The target is an Hpt domain protein from Alphaproteobacteria: MSSLQPNGDDPIDLAHLDNFTSGDKTLQSDVLKLFLDHVPAYLDQLDDTTSDQRKEQLHRLKGTARSVGAWPLAKLAEKAEQADFDEQLPLIRAMREEFARLKAFLP

The starting binder is a nanobody (VHH) of 116 residues: EVQLVESGGGLVQAGGSLRLSCAASGSTVSDLPVGWYRQAPGKQRVVVASILTEEMIVYSNSVKGRFTISRDNAKNTVYLQMNSLKPEDTAVYYCWLVDEDREFYWGQGTQVTVSS

The predicted pose of the binder on its target:
């Protein structure tokens, strides 16, 4: 069974989430469900948007990832937000891969 | 320095309503996770409502349908509209914020007392 203690490479900091929810497991599950339900839509919107709209959506995704403790995804979103338009595609692909890794990490 | 000041608490009869306010200084409320905790006598603080993003707002099961969290970015203020109050809602209510450095802040709280 993999460790639930945080480390620098884990896709989500479960200790952060537990502290945020004050140990309320139902609330923790609700927060994770909302996160998992909304991130795919944010990622899909990145493909069909202007440069300004893409930066706004990346900023929102960064905030969303930070709120639940998904630090690697948040870092990728931050890099993509700051990148030139042509450099964003590899970062957005990395974000999709990171989200998949995060889903696989959760039970 | 981040400061959060809660207000709007008081004594209200069961079934009544209150609106709590949380004025923030030293940090914006517009792009950061914000919310409300409450602490009943002798118990730990528990989450009441949170705005994680504009599209991700969560409530504890005990308050769903009765409480509404919102924020006014121009006033740098977070609100909690509390309707259909019950005696079990009696607690000190704290506003909280998580800044970009992942630090939690909360204020001194405002007392809500719901009489039967």

The site lies mostly on helices. It has a hydrophobic patch formed by the target's Phe20, Leu27, Val31, Leu34 and Phe35, and a more polar stretch that includes His59, Arg60, Thr64, Arg66 and Ser67. The nanobody meets it with all three CDR loops and part of its framework. Residues are numbered sequentially along each chain, without an antibody scheme.

Every structure and outcome here is computed, and none comes from an assay. Each design is made from the baseline, the best sequence so far, and compared with it.

## Design 1

Does L52S/F104W increase predicted binding, decrease it or leave it unchanged? It increases it, and both substitutions enter the baseline.

In CDR2, Leu52 lies against the target's Phe20, Val31 and Ser67. Serine keeps only Ser67 of these, but adds a hydrogen bond to the target's Gly63 backbone. In CDR3, the larger Trp104 ring covers target Asn19 as well as Phe20. The binder's Asp31 also gains a salt bridge to target Lys62. Either substitution could be responsible for the improvement.

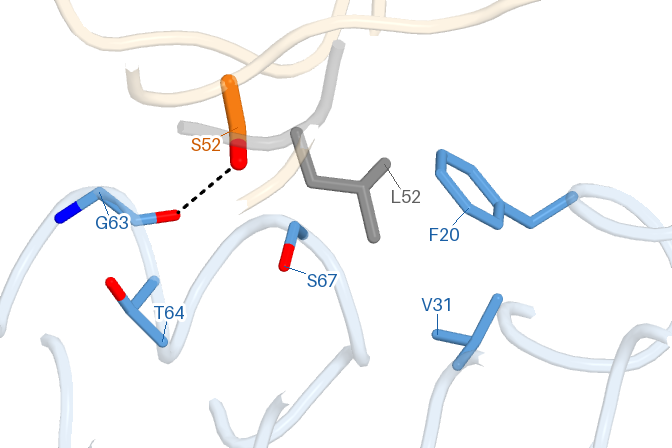
L52S, with the old side chain in gray, the new one in orange and target Phe20, Val31, Gly63 and Ser67 in blue. The close-ups each come from a single predicted structure, whose polar contacts are dashed; the discussion ignores those that don't recur across predictions.

## Design 2

Does the V58L variant lose affinity? No, predicted affinity is about the same, and the baseline stays.

This CDR2 side chain keeps target Leu27 and trades Val31 for Phe20, apparently an even exchange of hydrophobic partners.

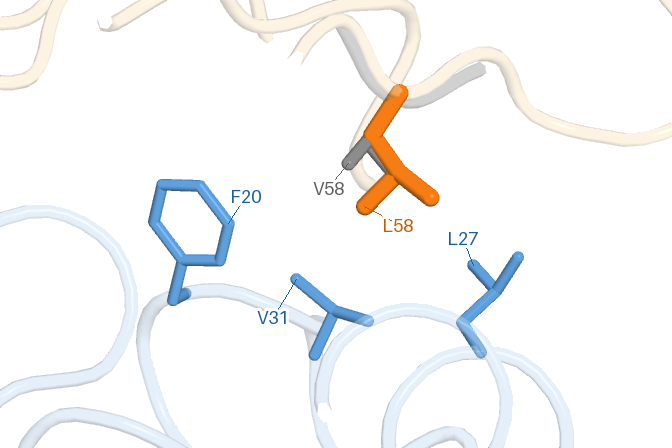
V58L beside target Phe20, Leu27 and Val31.

## Design 3

Does D31L/W104I favour binding or disfavour it? The prediction strongly disfavours it, so the pair is dropped.

In the baseline, Asp31 of CDR1 makes polar bonds with target His59, Lys62 and Arg66, while Trp104 covers target Asn19 and Phe20. The substitutions remove a charge and a broad ring, but the variant cannot be placed reliably, so no new contacts show which loss matters.

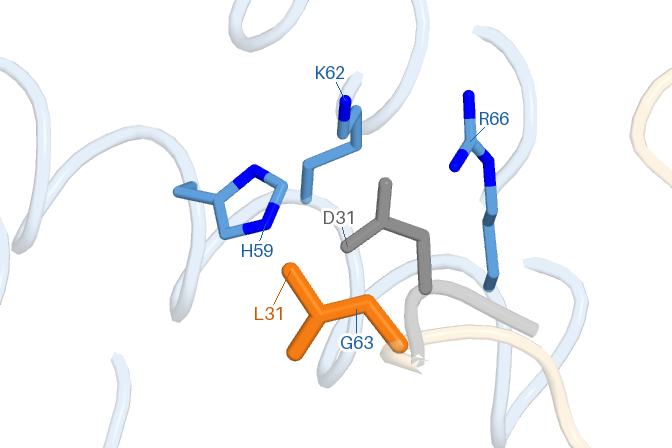
D31L with target His59, Lys62 and Arg66.

## Design 4

Does D31S/R102Q gain or lose affinity? Neither; computed affinity hardly moves, and the baseline stands.

Ser31 only grazes target His59 and loses the salt bridge to Lys62. In CDR3, Gln102 gives up arginine's bridge to target Asp9 but still rests on Trp71. Both bridges seem dispensable here.

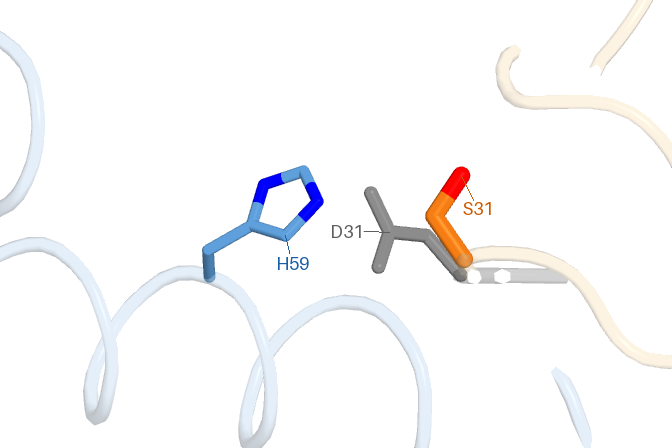
D31S near target His59, with the old binder laid onto the new pose.

## Design 5

True or false: L32D/S50Q costs the binder some binding. False; predicted binding is retained, though the pair is not adopted.

In CDR1, Asp32 turns packing against target Arg66 into a salt bridge, and in CDR2, Gln50 touches target Phe20 as serine does. The binder's Glu100 now sits near target Glu78, and their repulsion may offset the new bridge.

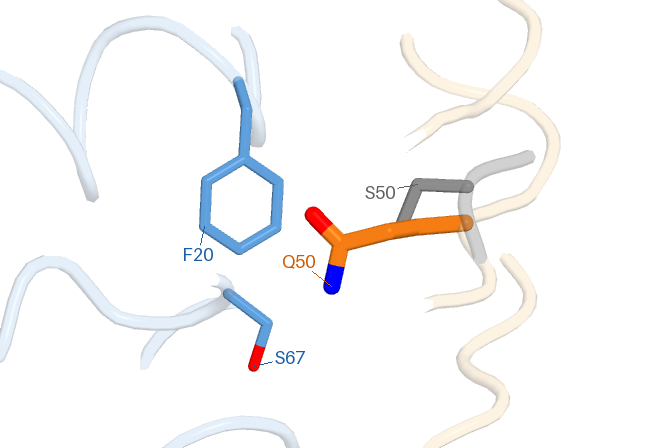
S50Q beside target Phe20 and Ser67.

## Design 6

So if we introduce S50L, does binding go down? No, it is predicted to go up, and Leu50 joins the baseline.

Position 50 still meets target Phe20, but leucine probably suits that aromatic ring better than polar serine or glutamine. The binder's Pro33 now reaches the same ring, and its Val58 gains target Asp30, although two framework hydrogen bonds to the target disappear.

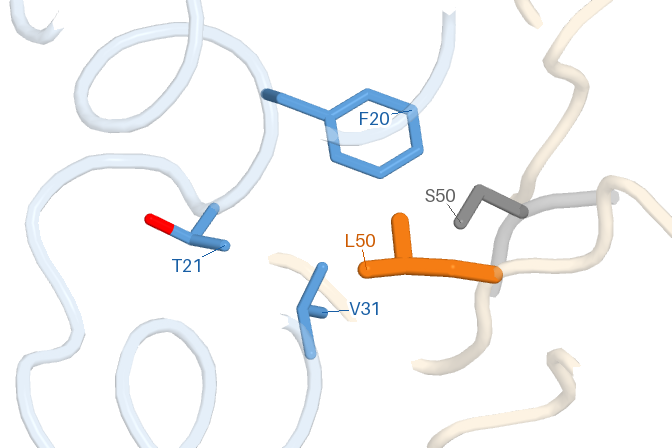
S50L with target Phe20, Thr21 and Val31.

## Design 7

Is binding increased, decreased or unchanged by L50S/W104F? Predicted binding is decreased, so the baseline holds.

Ser50 still touches target Phe20, but the binder's Pro33 lets go of it, and Phe104 reaches only target Asn19. Poorer burial of Phe20 is a plausible cause. Undoing Leu50 might be enough by itself, leaving tryptophan's share uncertain.

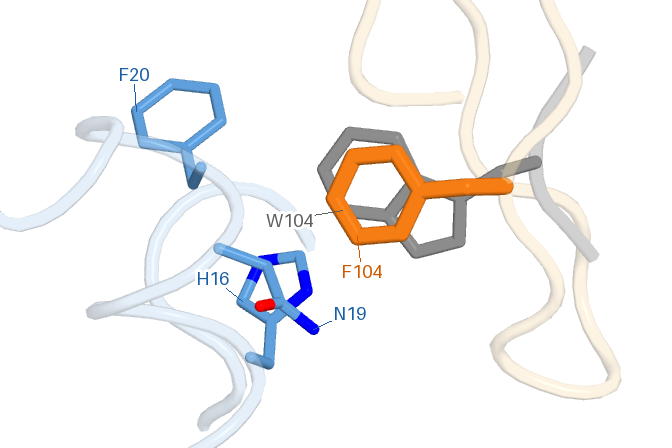
W104F near target His16, Asn19 and Phe20.

## Design 8

Does the E54I/E55R variant lose affinity? Yes, modelled affinity falls, and neither substitution is kept.

In CDR2, Glu54 only skims target Arg60, whereas isoleucine settles against Tyr42, Arg60 and Thr64. The binder's Glu55, however, touches target His38, hydrogen-bonds to Tyr42 and pairs with Arg60, while Arg55 finds no lasting partner. Removing two acids and adding a base near Arg60 probably outweighs the new packing.

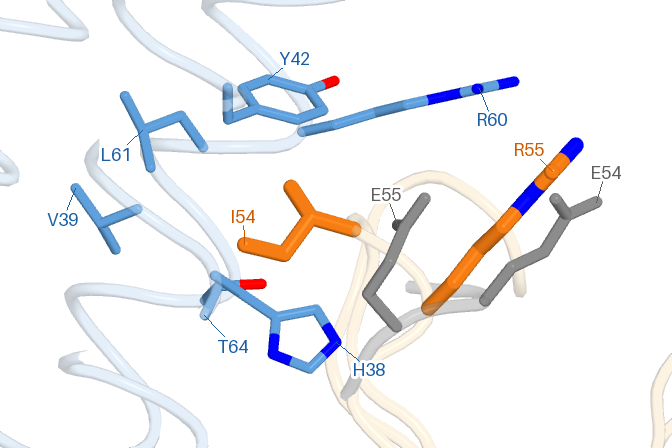
E54I/E55R with target His38, Tyr42, Arg60 and Thr64, the old binder laid onto the new pose.

## Design 9

Does V58P/R102A favour or disfavour binding? It is predicted to disfavour it, and is set aside.

Pro58 keeps target Val31 and gains Leu34, but loses Leu27 and Asp30. Short Ala102 scarcely reaches target Trp71, where arginine rests. Either loss could matter, as could proline's constraint on the backbone.

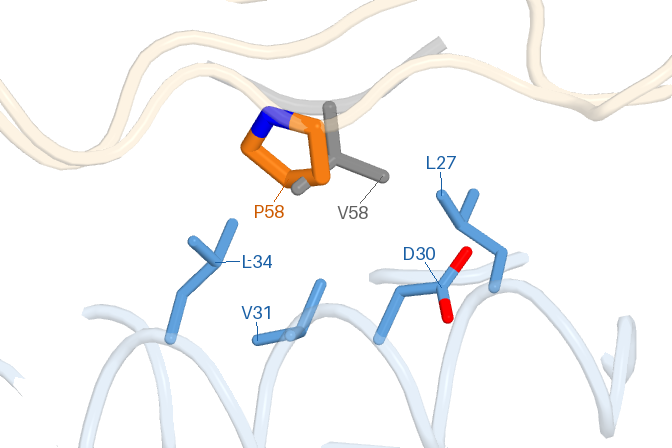
V58P among target Leu27, Asp30, Val31 and Leu34.

## Design 10

Would you say D31E gains or loses affinity? Neither; predicted affinity is essentially unchanged, and Asp31 remains.

Both acids lean on target His59, so the extra methylene appears to offer nothing new.

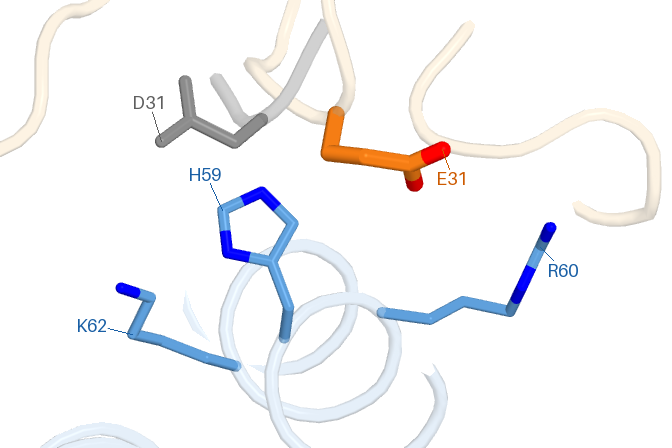
D31E beside target His59, Arg60 and Lys62.

## Design 11

True or false: L50S/V98A sacrifices some binding. True, computed binding declines, and the baseline is retained.

With serine back against target Phe20, the binder's Pro33 again loses that ring. In CDR3, Val98 only brushes target His16, and alanine has no steady contact. The resemblance to design 7 points to position 50, without isolating it.

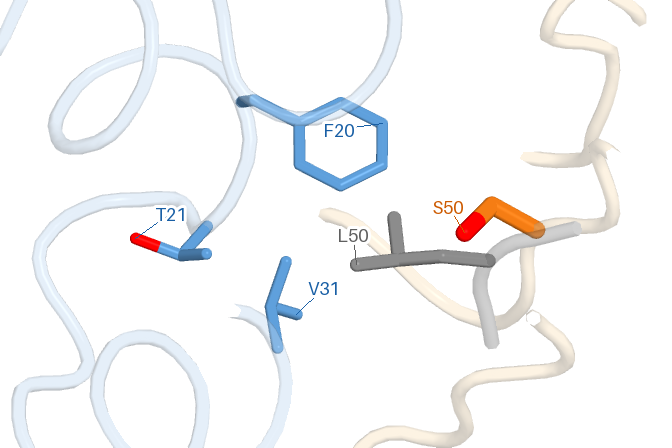
L50S with target Phe20, Thr21 and Val31.

## Design 12

If we introduce E100P, does binding drop? No, it holds steady in the prediction, and the baseline keeps Glu100.

Proline removes a CDR3 negative charge close to target Glu78, but also most of the packing against Arg66. The two effects may cancel.

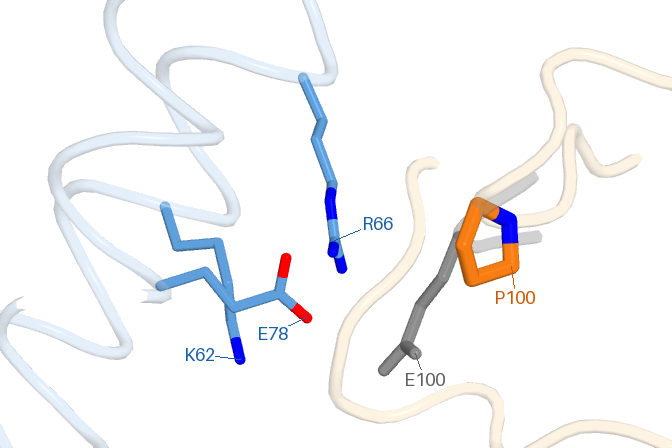
E100P near target Lys62, Arg66 and Glu78.

## Design 13

Does S52K increase binding, decrease it or change nothing? It greatly decreases predicted binding, so Ser52 stays.

Serine hydrogen-bonds to target Ser67 in this baseline, while the lysine variant yields no trustworthy arrangement to inspect. A long, charged side chain may be hard to accommodate beside the hydrophobic patch.

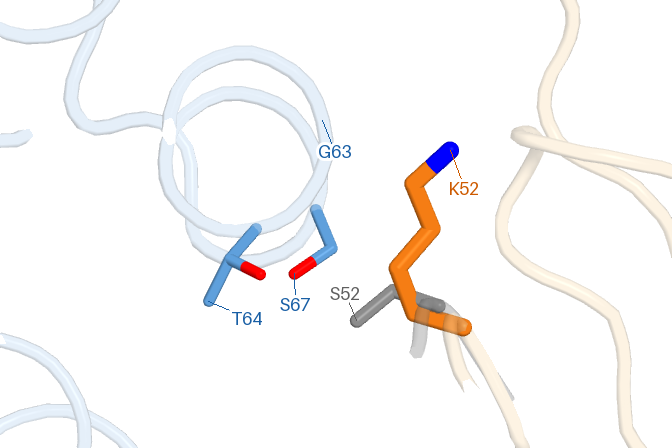
S52K with target Gly63, Thr64 and Ser67.

## Design 14

Does the S52M/T53F variant lose affinity? No, it makes a large predicted gain and becomes the baseline.

Met52 exchanges the hydrogen bond to target Ser67 for packing against Phe20, Val31, Leu34 and Phe35. Flexible like lysine but uncharged, methionine seems well suited to this patch. Next door, Thr53 makes only glancing contacts, whereas Phe53 lies against target Arg60 and Gly63. The binder's Glu54 also gains a salt bridge to that arginine. The two substitutions' contributions cannot be separated here.

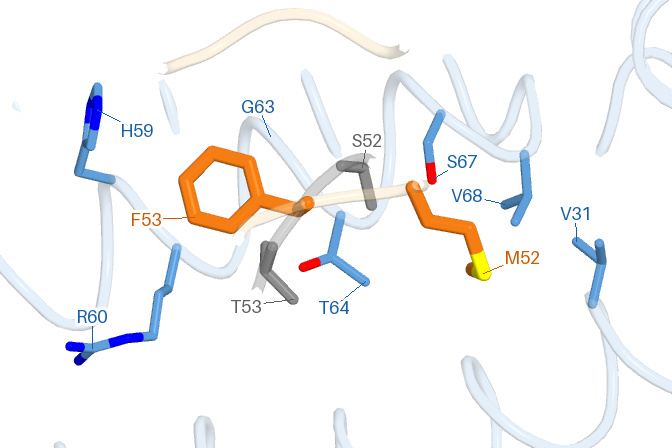
S52M/T53F among target Val31, Arg60, Gly63 and Ser67.

## Design 15

Does L50S alone favour or disfavour binding? It strongly disfavours modelled binding, and Leu50 is kept.

Leucine now spans target Phe20 and Val31. Serine instead hydrogen-bonds to the Phe20 backbone, and the binder's Met52 loses target Leu34 and Phe35. This suggests that Leu50 both covers the patch and helps seat its neighbour.

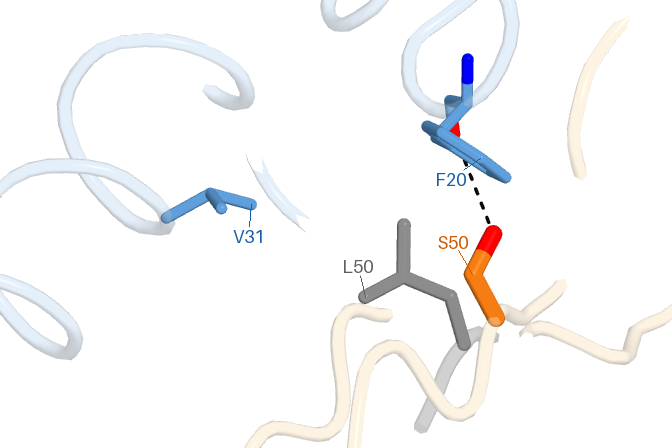
L50S beside target Phe20 and Val31.

## Design 16

Does R102T/W104R gain affinity or lose it? It loses a great deal of predicted affinity and is discarded.

Thr102 still meets target Trp71, but Arg104 holds only target Asn19, giving up tryptophan's contact with Phe20. The binder's Leu50 and Met52 also lose target Val31 and Phe35, respectively. Weaker hydrophobic packing may explain the result, with either substitution contributing.

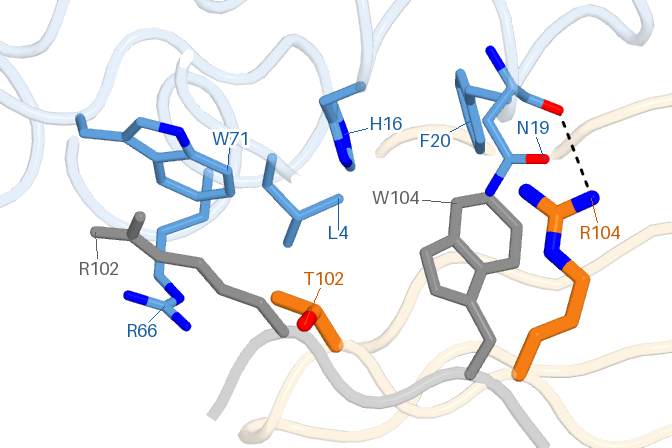
R102T/W104R with target Asn19, Phe20, Arg66 and Trp71.

## Design 17

True or false: D31A/R102T costs some binding. True, predicted binding falls sharply, and the baseline stands.

Ala31 touches target His59 without aspartate's hydrogen bond, Thr102 stays on target Trp71, and Leu50 loses target Val31. These modest changes do not explain so large a drop. R102T is shared with design 16, which makes it suspect, but it is not tested alone.

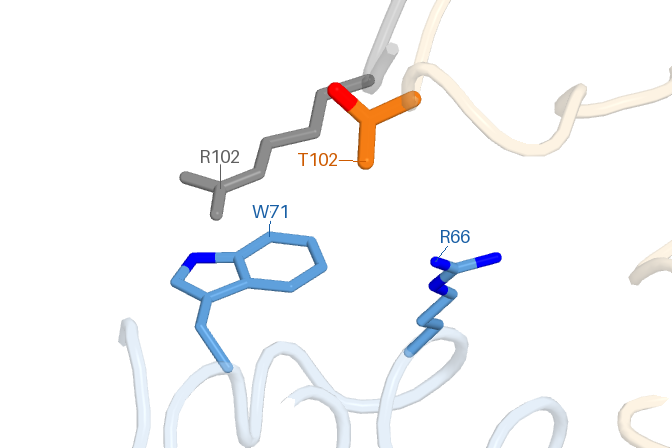
R102T near target Arg66 and Trp71.

## Design 18

So with M52L/V58L, does binding go down? Yes, it is expected to drop, and neither substitution carries forward.

Leu52 keeps target Phe20 and Val31 and adds Ser67, but misses Leu34 and Phe35. Leu58 adds target Leu27 and Leu34 to valine's contacts. Since V58L is neutral on an earlier baseline, losing methionine's reach is the likelier cause.

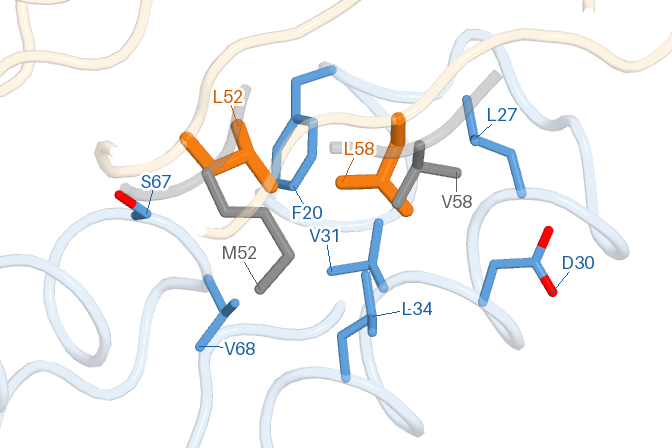
M52L/V58L among target Phe20, Leu27, Val31, Leu34 and Ser67.

## Design 19

Is binding increased, decreased or unchanged with F53D/I57L? Computed binding is greatly decreased, and the baseline stays.

Asp53 still touches target Arg60 and gains a hydrogen bond to Tyr42, but loses phenylalanine's contact with Gly63. The binder's Leu50 and Met52 slip off target Val31 and Phe20, respectively. Position 57 hardly reaches target Leu34 with either side chain, so the missing ring is the more probable explanation.

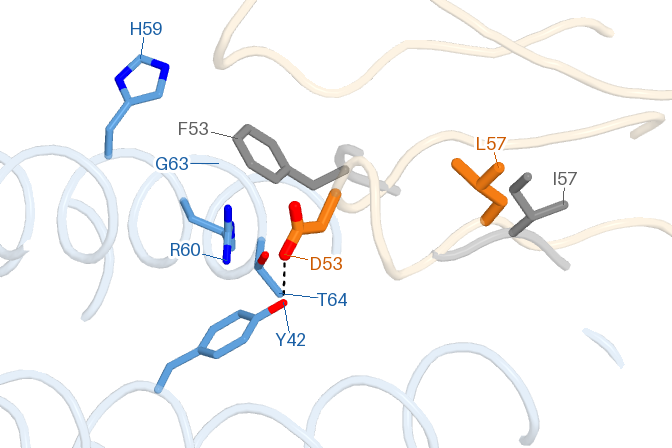
F53D/I57L with target Tyr42, Arg60, Gly63 and Thr64.

## What the target wants

The best overall is design 14, which carries S50L/L52M/T53F/F104W and is predicted to bind far better than the start: EVQLVESGGGLVQAGGSLRLSCAASGSTVSDLPVGWYRQAPGKQRVVVALIMFEEMIVYSNSVKGRFTISRDNAKNTVYLQMNSLKPEDTAVYYCWLVDEDREWYWGQGTQVTVSS

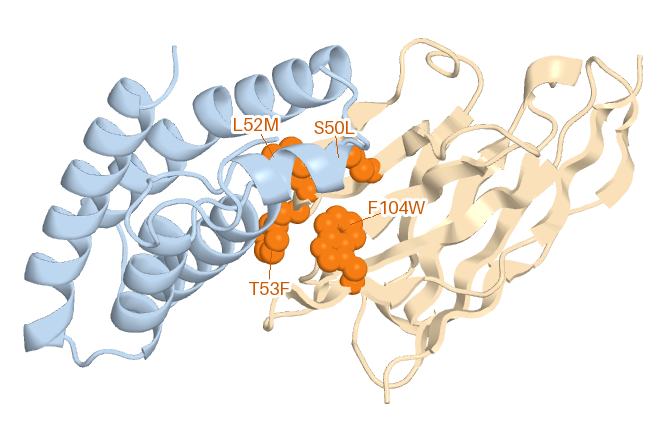
The whole final complex, with the target in pale blue, the binder in pale orange and the side chains that differ from the start as orange spheres.

The predictions favour hydrophobic cover over the target's Phe20, Val31, Leu34 and Phe35. On the binder, leucine at 50 has the clearest support, from single substitutions in both directions. Paired substitutions point to a long, uncharged methionine at 52, an aromatic ring at 53 against target Arg60 and Gly63, and tryptophan at 104 over target Asn19 and Phe20.

Around this core, they favour keeping the binder's acids at 54 and 55 near target Arg60, valine at 58, and a long side chain such as arginine at 102 against target Trp71. Reshuffling peripheral charges at binder positions 31, 32 and 100 brings no predicted gain.

The clearest things to avoid in the binder are serine at 50 and lysine at 52. On the weaker evidence of pairs, the predictions also discourage leucine or alanine at 31, aspartate at 53, arginine at 55, proline at 58, threonine or alanine at 102, and a nonaromatic residue at 104.